The target is 2-aminomuconate deaminase, an enzyme from Actinomycetes. The site considered here combines short helical stretches, their neighboring loops and strands, and both ends of the chain.

Target sequence: MSKRWNPGTVAGPVGRYSHLAQIPADHELVVVAGQIGARPDGTLAGPDAEAQTREALANIERLLAAAGAGPEHLVKVFSMVAGTEHLAGFRAASGDVLSRWFPESDWPPQSLIVVSALAKPELAVEIEAMAAVPR

The binder is a nanobody (VHH) with this starting sequence: EVQLVESGGGLVQPGGSLRLSCAASGFTFDEYIMSWVRQAPGKGLEWVATITALSRYIDYVDSVKGRFTISRDNAKKSLYLQMNSLRAEDTAVYYCAKYSIRRGYFASRGQGTLVTVSS

Predicted complex (target, then binder):
């Protein structure tokens, strides 16, 4: 499993993330394309960021499983939220899901940015990820 | 050498229960996603259930949801499938499978254990 830690040489994390994650030499990197809140049939999970975030993270779970990985293999998450009005819904869903994924608070490194828009106006979130999978 | 040994199969009446076990050796069991797959007579392999290395994600084929429970004990290097409310269509040889990124989900599996659900 990838080690995650917070060196004391910088300020401690201000959220559910670690500063560093190590990829062991006997692991392969798997990159997960940005996921929107679309269900497997292509329909949007809902108009709000909470519903779209839950579905985007569920899509990441599905893609990780297809690659022989689970949330425990994540080494990076990068989240894009379309407008500050969606931050509360994003944080509610991601906080709930990340608490289930990392019951020992062993979160991977993460970035969160607010953008003016995603590829379509109805999209509130897009989340991409990287995982380290044992060879 | 990867070894997977399934056990716990048998003859059971519809509505009955069985618990399958899989003993694993020859790899770092606690780092790998594990699955159960089955092969009904005259049919291809069907994915049944998957559990991630630390049990942080679990999924099932729709036909067994609510009836089957996959679990693992990493200290014992063991995978389990609790099968309740068994139906005739659950009759199959059940295999424990290790994921291999180079070969896919079904590349490493044991010899299987036969489950027969019959009146």
């Amino acid at each position: 499993m990838s080690k995650r830690w917070n060196p004391g040489t910088v300020a401690g994390p201000v959220g559910r993330y670690s500063h560093l994650a190590q990829i062991p030499a006997d692991h392969e990197l798997v990159v997960v394309a940005g996921q929107i809140g679309a269900r497997p049939d292509g329909t949007l999970a809902g108009p709000d960021a909470e519903a779209q975030t839950r579905e985007a993270l569920a899509n990441i779970e599905r893609l990780l499983a297809a690659a022989g990985a689970g949330p425990e293999h994540l080494v990076k998450v990068f989240s894009m939220v379309a407008g500050t009005e969606h931050l509360a819904g994003f944080r509610a869903a991601s906080g709930d899901v990340l608490s289930r994924w990392f019951p020992e608070s062993d979160w991977p490194p993460q970035s969160l940015i607010v953008v003016s828009a995603l590829a379509k106006p109805e999209l509130a979130v897009e989340i991409e990820a990287m995982a380290a999978v044992p060879r | 050498e990867v070894q997977l040994v399934e056990s716990g199969g048998g003859l059971v009446q519809p509505g009955g229960s069985l618990r399958l076990s899989c003993a694993a050796s020859g790899f770092t069991f606690d780092e790998y996603i594990m699955s159960w797959v089955r092969q009904a007579p005259g049919k291809g392999l069907e994915w049944v259930a998957t559990i991630t290395a630390l049990s942080r994600y679990i999924d099932y084929v729709d036909s067994v949801k609510g009836r089957f429970t996959i679990s693992r004990d990493n200290a014992k290097k063991s995978l389990y499938l609790q099968m309740n409310s068994l139906r005739a269509e659950d009759t199959a040889v059940y295999y424990c499978a290790k994921y291999s990124i180079r070969r896919g989900y079904f590349a490493s599996r044991g010899q299987g254990t036969l489950v027969t659900v019959s009146s």

Numbering runs sequentially along each chain and follows no antibody scheme. All structures and binding effects are model predictions, and experiments might show otherwise. Each trial makes one or more swaps in the current lead, the best binder so far.

The first trial, Ile33Ala, shortens a CDR1 side chain that rests on target Gly68. The swap is predicted to be favorable for binding and is carried forward. Ala33 still reaches Gly68, and binder Thr52 gains contact with target Ala69, suggesting that less bulk lets the binder settle against this loop.

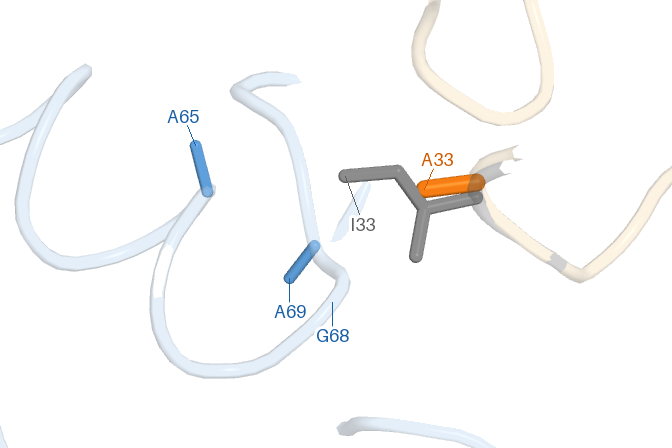
Ile33Ala, with the old side chain in gray, the new one in orange, and target Ala65, Gly68 and Ala69 in blue. Only one of the repeated predictions is pictured each time, with dashes for its possible hydrogen bonds; the text goes by what most predictions agree on, which may be fewer bonds.

In Asp30Phe + Ile101Val, the CDR1 aspartate grazes target Met1, while the CDR3 isoleucine brushes target Glu28, Val30, Ala67 and Pro134. Once the pair is introduced, the predicted interaction weakens sharply. No reliable binding arrangement emerges, so contacts cannot show which swap is responsible.

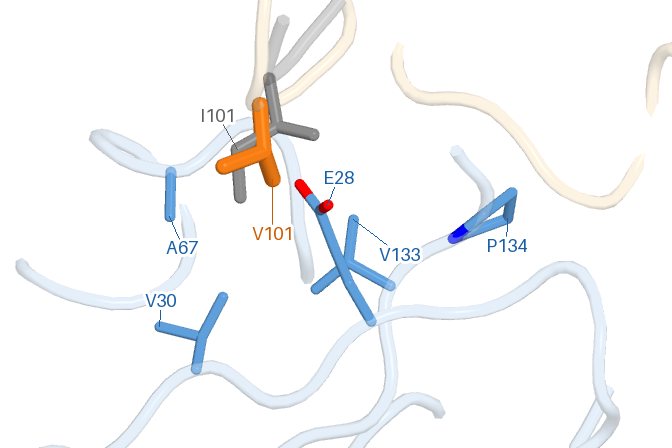
Ile101Val beside target Glu28, Val30, Ala67, Val133 and Pro134.

Tyr57Pro + Ser100Arg replaces a CDR2 ring lying against target Glu61 and Ala65 and a CDR3 serine that just reaches target Arg135. Carrying both, the binder is expected to interact far more weakly than the current lead. Its placement becomes uncertain; loss of the ring, a distorted backbone or repulsion between arginines could each contribute.

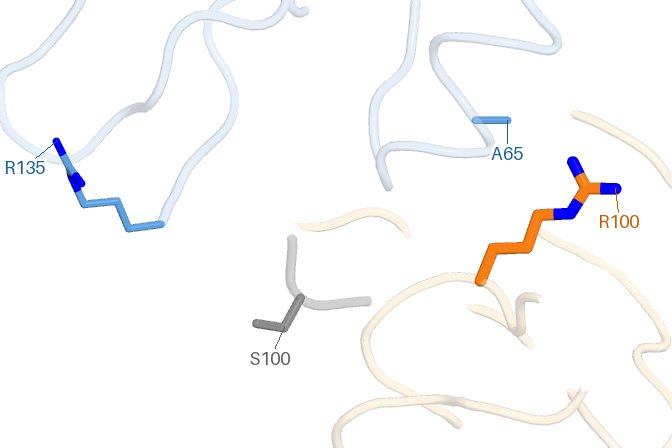
Ser100Arg, overlaid on the earlier design's pose, with target Ala65 and Arg135.

Tyr105Pro alters a CDR3 residue that touches target Ala65 and Ala66 in the starting design but has no stable partner in the current lead. For this binder, the swap helps predicted binding and is kept. Proline also makes no lasting contact, so any benefit may be indirect, perhaps through a stiffer loop.

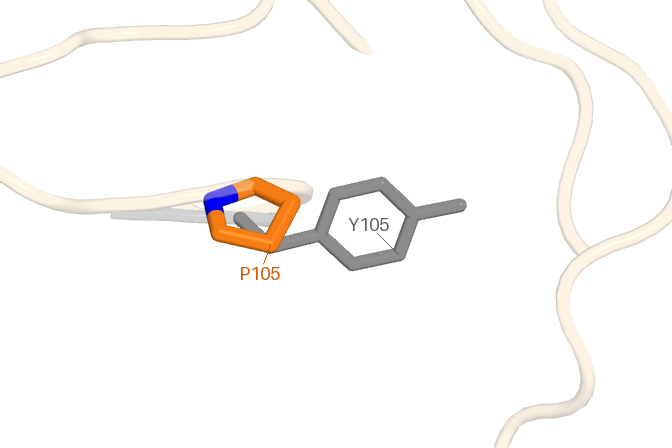
Tyr105Pro, with no target residue near enough to be drawn.

Tyr99Phe removes the hydroxyl from a CDR3 residue that hydrogen-bonds to the backbone of target Ala66 and lies across Ala66, Ala67 and Gly68. Given this swap, the binder is predicted to bind about as well as before, and Tyr99 stays. Phenylalanine still covers Ala67 and Gly68, which suggests that the hydrogen bond is dispensable.

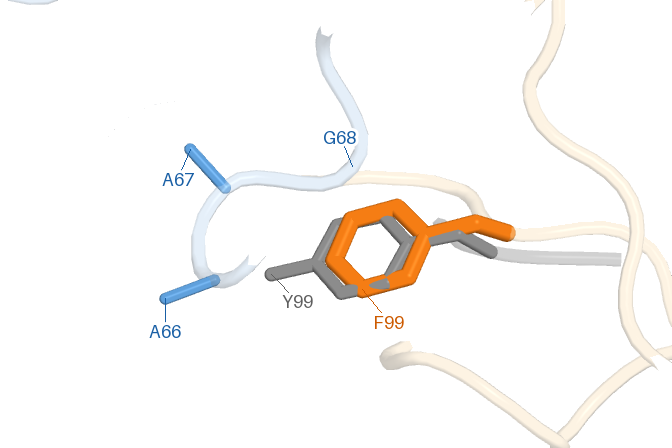
Tyr99Phe beside target Ala66, Ala67 and Gly68.

Glu31Asp + Thr52Ser trims two side chains. Binder Glu31 hydrogen-bonds to target Met1 and His73, touches Pro134 and sits near the like-charged Asp26; binder Thr52 rests on target Ala69 and Gly70 and hydrogen-bonds to Glu72. The pair is computed to be favorable and enters the current lead. The hydrogen bonds survive, Asp31 adds contact with target His27, and binder Ser100 bonds to the backbone of target Arg135, although binder positions 33 and 52 lose packing. A small repositioning may explain the gain, but neither swap can be credited alone.

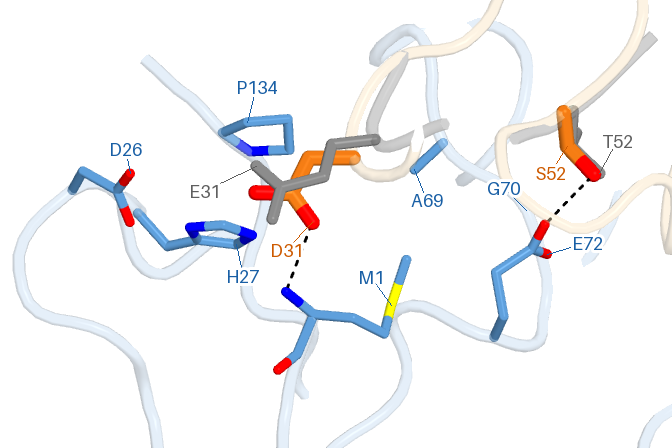
Glu31Asp + Thr52Ser among target Met1, Asp26, His27, Gly70, Glu72 and Pro134.

Ser52Thr + Ser100Asp changes the serines bonded to target Glu72 and Arg135, respectively. With these swaps in place, the modelled interaction weakens greatly. Thr52 keeps its bond and touches target Gly70, whereas Asp100 has no steady partner and binder Tyr32 engages Arg135 instead. Losing the Ser100 bond may matter, though its effect is not isolated.

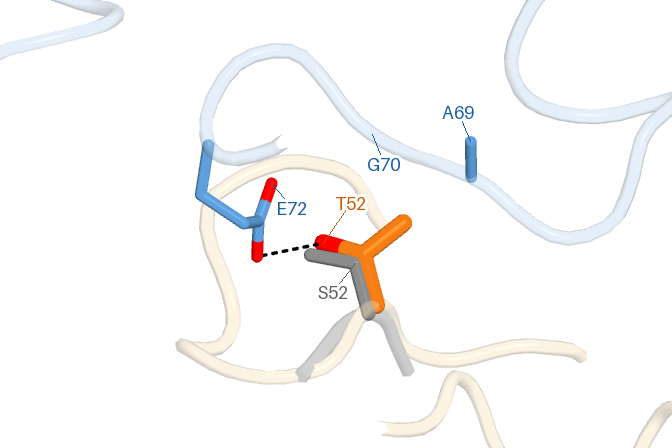
Ser52Thr beside target Ala69, Gly70 and Glu72.

Tyr32Asp replaces a CDR1 ring that leans on target Pro134. The resulting binder forms a weaker predicted interaction than the current lead. Asp32 still meets the proline, but binder Asp31 no longer does, and a small charged group probably covers this nonpolar surface poorly.

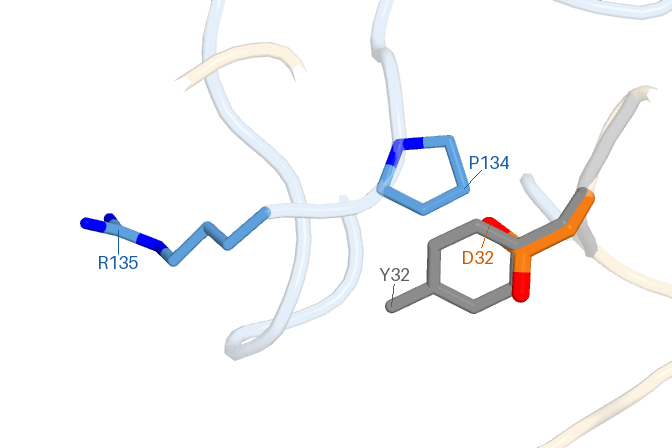
Tyr32Asp beside target Pro134 and Arg135.

Tyr32Trp places a larger ring at the same contact with target Pro134. The swap severely hinders predicted binding. Trp32 reaches both Pro134 and Arg135, but binder Ser100 loses its bond to Arg135 and binder Asp31 trades packing on target His27 for Met1. The added bulk seems to disturb its neighbors.

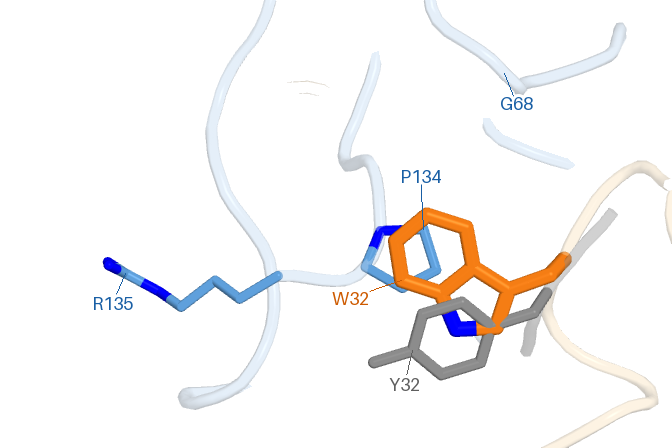
Tyr32Trp beside target Gly68, Pro134 and Arg135.

Tyr99Leu + Arg102Glu changes the ring over target Ala67 and Gly68, along with a CDR3 arginine that forms a salt bridge with target Glu28 and lies against target Arg135. Given both swaps, the binder is expected to bind worse. Leu99 retains only Gly68, and both the salt bridge and the Ser100 hydrogen bond disappear. These losses apparently outweigh any relief of repulsion near Arg135.

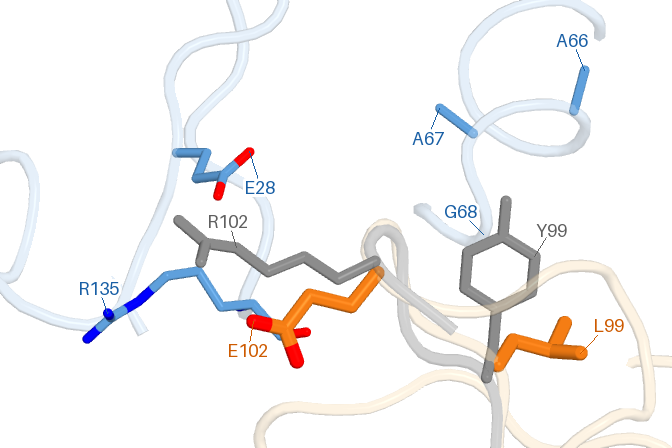
Tyr99Leu + Arg102Glu with target Glu28, Ala66, Ala67, Gly68 and Arg135.

In Arg56Asn + Ser100Glu, the CDR2 arginine touches target Glu72 and Pro103 and pairs with Asp106, while the serine bonds to target Arg135. The combination is predicted to be strongly unfavorable. Asn56 touches Glu72 and bonds to the backbone of target Trp101, but the salt bridge is gone and Glu100 finds no stable contact. Either loss could account for the decline.

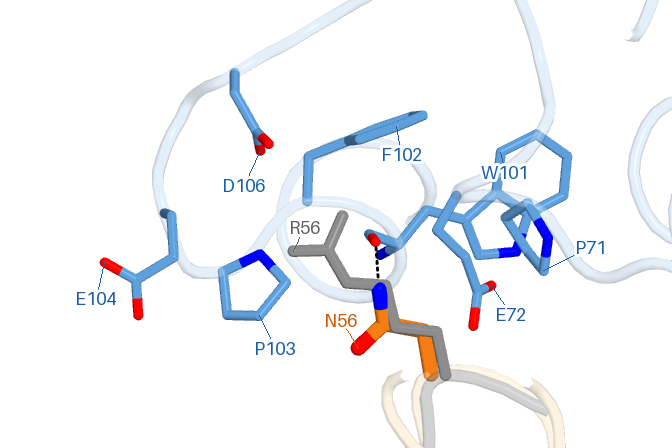
Arg56Asn beside target Glu72, Trp101, Pro103 and Asp106.

Ser52Asn + Arg56Tyr replaces the binder's hydrogen-bond partner for target Glu72 and its salt-bridge partner for target Asp106. Once both are introduced, the computed interaction weakens drastically. The binder cannot be placed reliably, so crowding at position 52 and the missing charge at 56 remain conjectures.

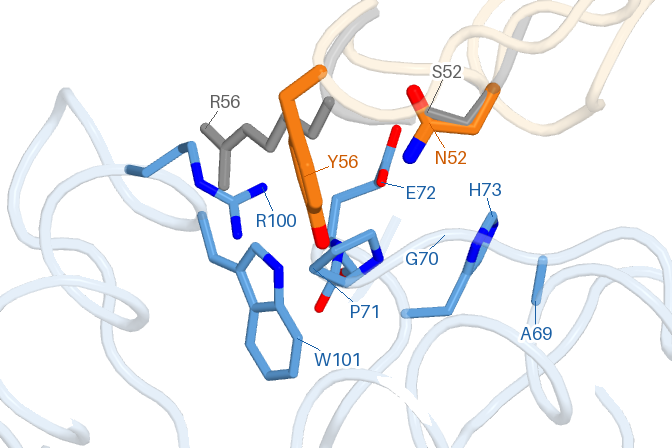
Ser52Asn + Arg56Tyr, overlaid on the earlier design's pose, with target Gly70, Pro71, Glu72 and Trp101.

Ala33Thr enlarges a residue that now only skims target Gly68. Carrying it, the binder forms a stronger predicted interaction and becomes the current lead. Thr33 presses on Gly68 and hydrogen-bonds to its backbone, while binder Ala53 gains packing on target Glu72. Threonine probably suits this exposed backbone because it is smaller than isoleucine and offers a hydroxyl that both earlier residues lack.

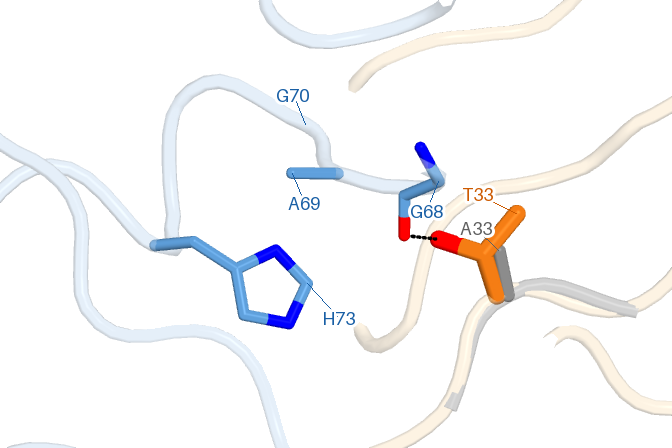
Ala33Thr beside target Gly68, Ala69, Gly70 and His73.

Ile101Leu reshapes a side chain in light contact with target Glu28, Val30, Pro134 and Arg135. For this binder, the swap is roughly neutral in the model and is not kept. Leu101 nestles against target Val30 and Val133, but binder Arg102 loses packing on Glu28, possibly cancelling the gain.

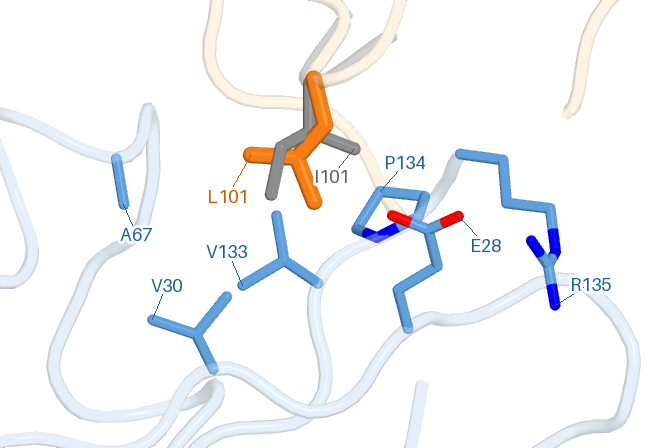
Ile101Leu beside target Glu28, Val30, Val133 and Pro134.

Arg56Trp replaces an arginine that now lies along target Pro71, Glu72 and Pro103, bonds to the Trp101 backbone and pairs with Asp106. Given tryptophan, the binder is predicted to bind far worse. The ring packs broadly, adding target Trp101 and Phe102, but makes neither polar interaction. Nonpolar contact appears to be a poor substitute here.

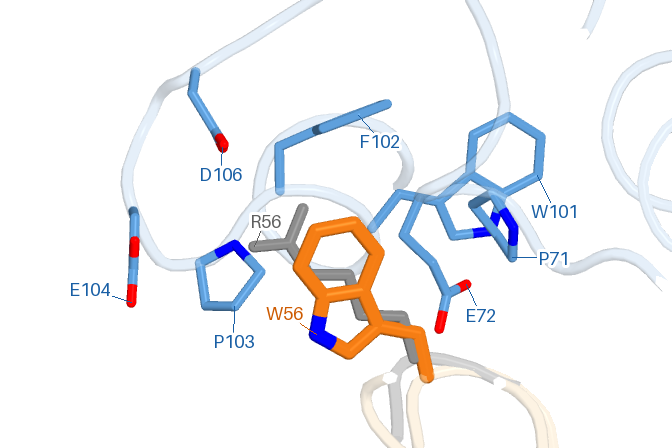
Arg56Trp beside target Pro71, Glu72, Trp101, Phe102, Pro103 and Asp106.

Ser52Pro changes the serine that hydrogen-bonds to target Glu72. The swap is computed to be highly unfavorable. No dependable complex is available to explain this, but proline lacks the hydroxyl and may bend CDR2 out of shape.

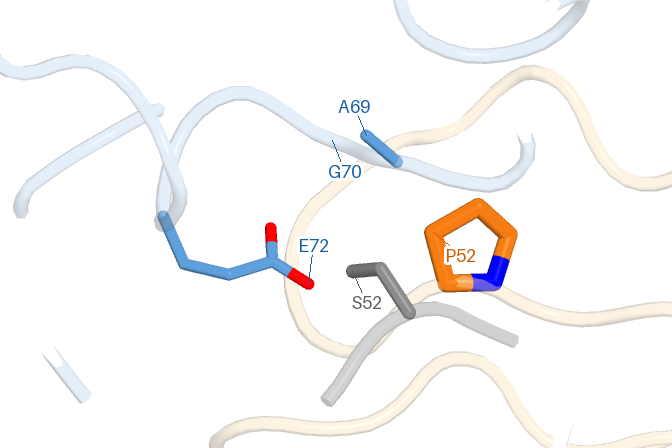
Ser52Pro beside target Ala69, Gly70 and Glu72.

Ile101Met puts a flexible chain where isoleucine loosely meets target Glu28, Val30, Pro134 and Arg135. The predicted interaction persists essentially unaltered, and isoleucine stays. Met101 reaches target Val133, a gain perhaps offset by binder Arg102 losing its packing and salt bridge with Glu28.

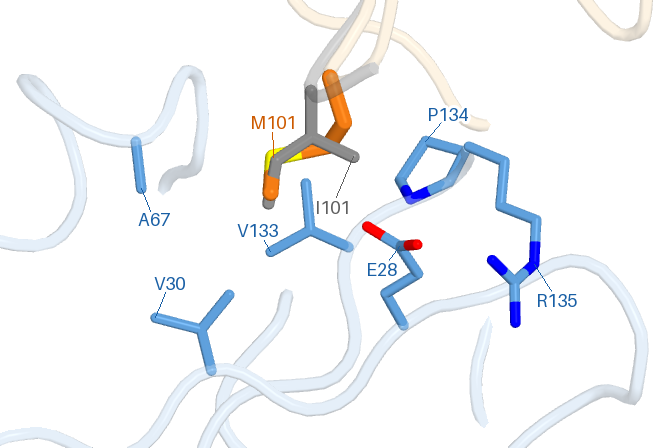
Ile101Met beside target Glu28, Val30, Val133 and Arg135.

Ala53Arg lengthens a CDR2 residue that touches target Glu72 and bonds to it through the binder backbone. This variant's predicted interaction is much weaker than that of the current lead. Arg53 keeps the bond and adds packing on target Met1 and His73, and further backbone bonds to Glu72 form nearby. However, it approaches target Arg4, where repulsion or crowding may outweigh these additions.

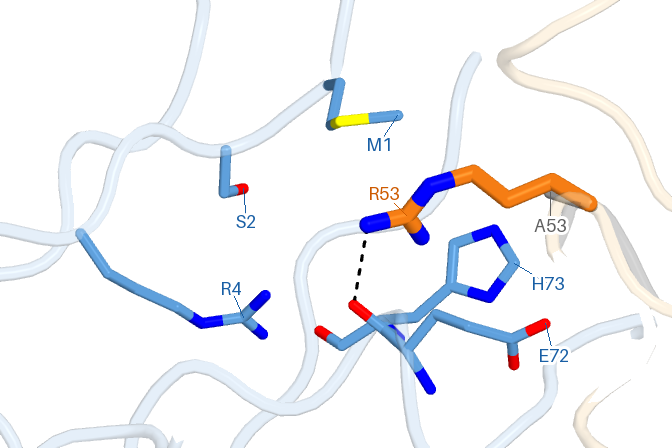
Ala53Arg beside target Met1, Arg4, Glu72 and His73.

The best design of the series is the one obtained with Ala33Thr. It differs from the start by Glu31Asp + Ile33Thr + Thr52Ser + Tyr105Pro and is predicted to bind far better, with a confidently modelled interface.

Final sequence: EVQLVESGGGLVQPGGSLRLSCAASGFTFDDYTMSWVRQAPGKGLEWVATISALSRYIDYVDSVKGRFTISRDNAKKSLYLQMNSLRAEDTAVYYCAKYSIRRGPFASRGQGTLVTVSS

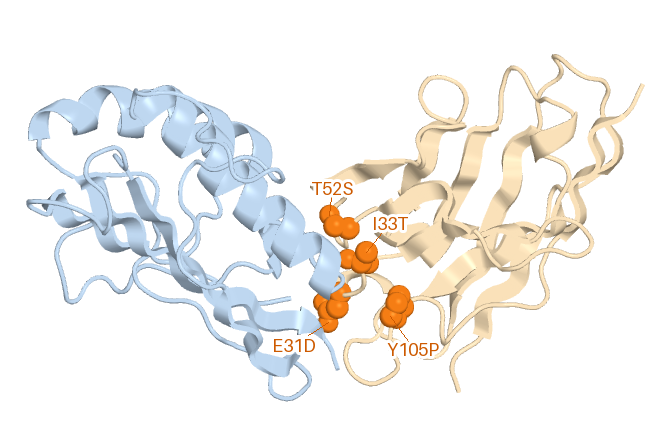
The final complex, with the target in pale blue, the binder in pale orange and the side chains that differ from the start as orange spheres.

The predictions favor compact polar residues around the target's Gly68 to Glu72 stretch. Binder Thr33 bonds to the Gly68 backbone, while binder Ser52 and the backbones of Ala53 and Leu54 hold target Glu72. Position 56 is best served by arginine, which reaches target Asp106. Around this core, the favored binder places aromatic rings at 32, 57 and 99 against target Pro134, Ala65 and Ala67, respectively. It also carries Asp31 near the target's N-terminus, Ser100 at its C-terminus and Arg102 beside target Glu28, although these three, like Tyr57, are varied only in pairs. Proline is preferred to tyrosine at 105, position 101 accepts isoleucine, leucine or methionine, and position 99 needs no hydroxyl. The predictions argue against aspartate or tryptophan at 32, proline at 52, arginine at 53 and exchanging the charge at 56 for bulk, and more tentatively against charged residues at 100.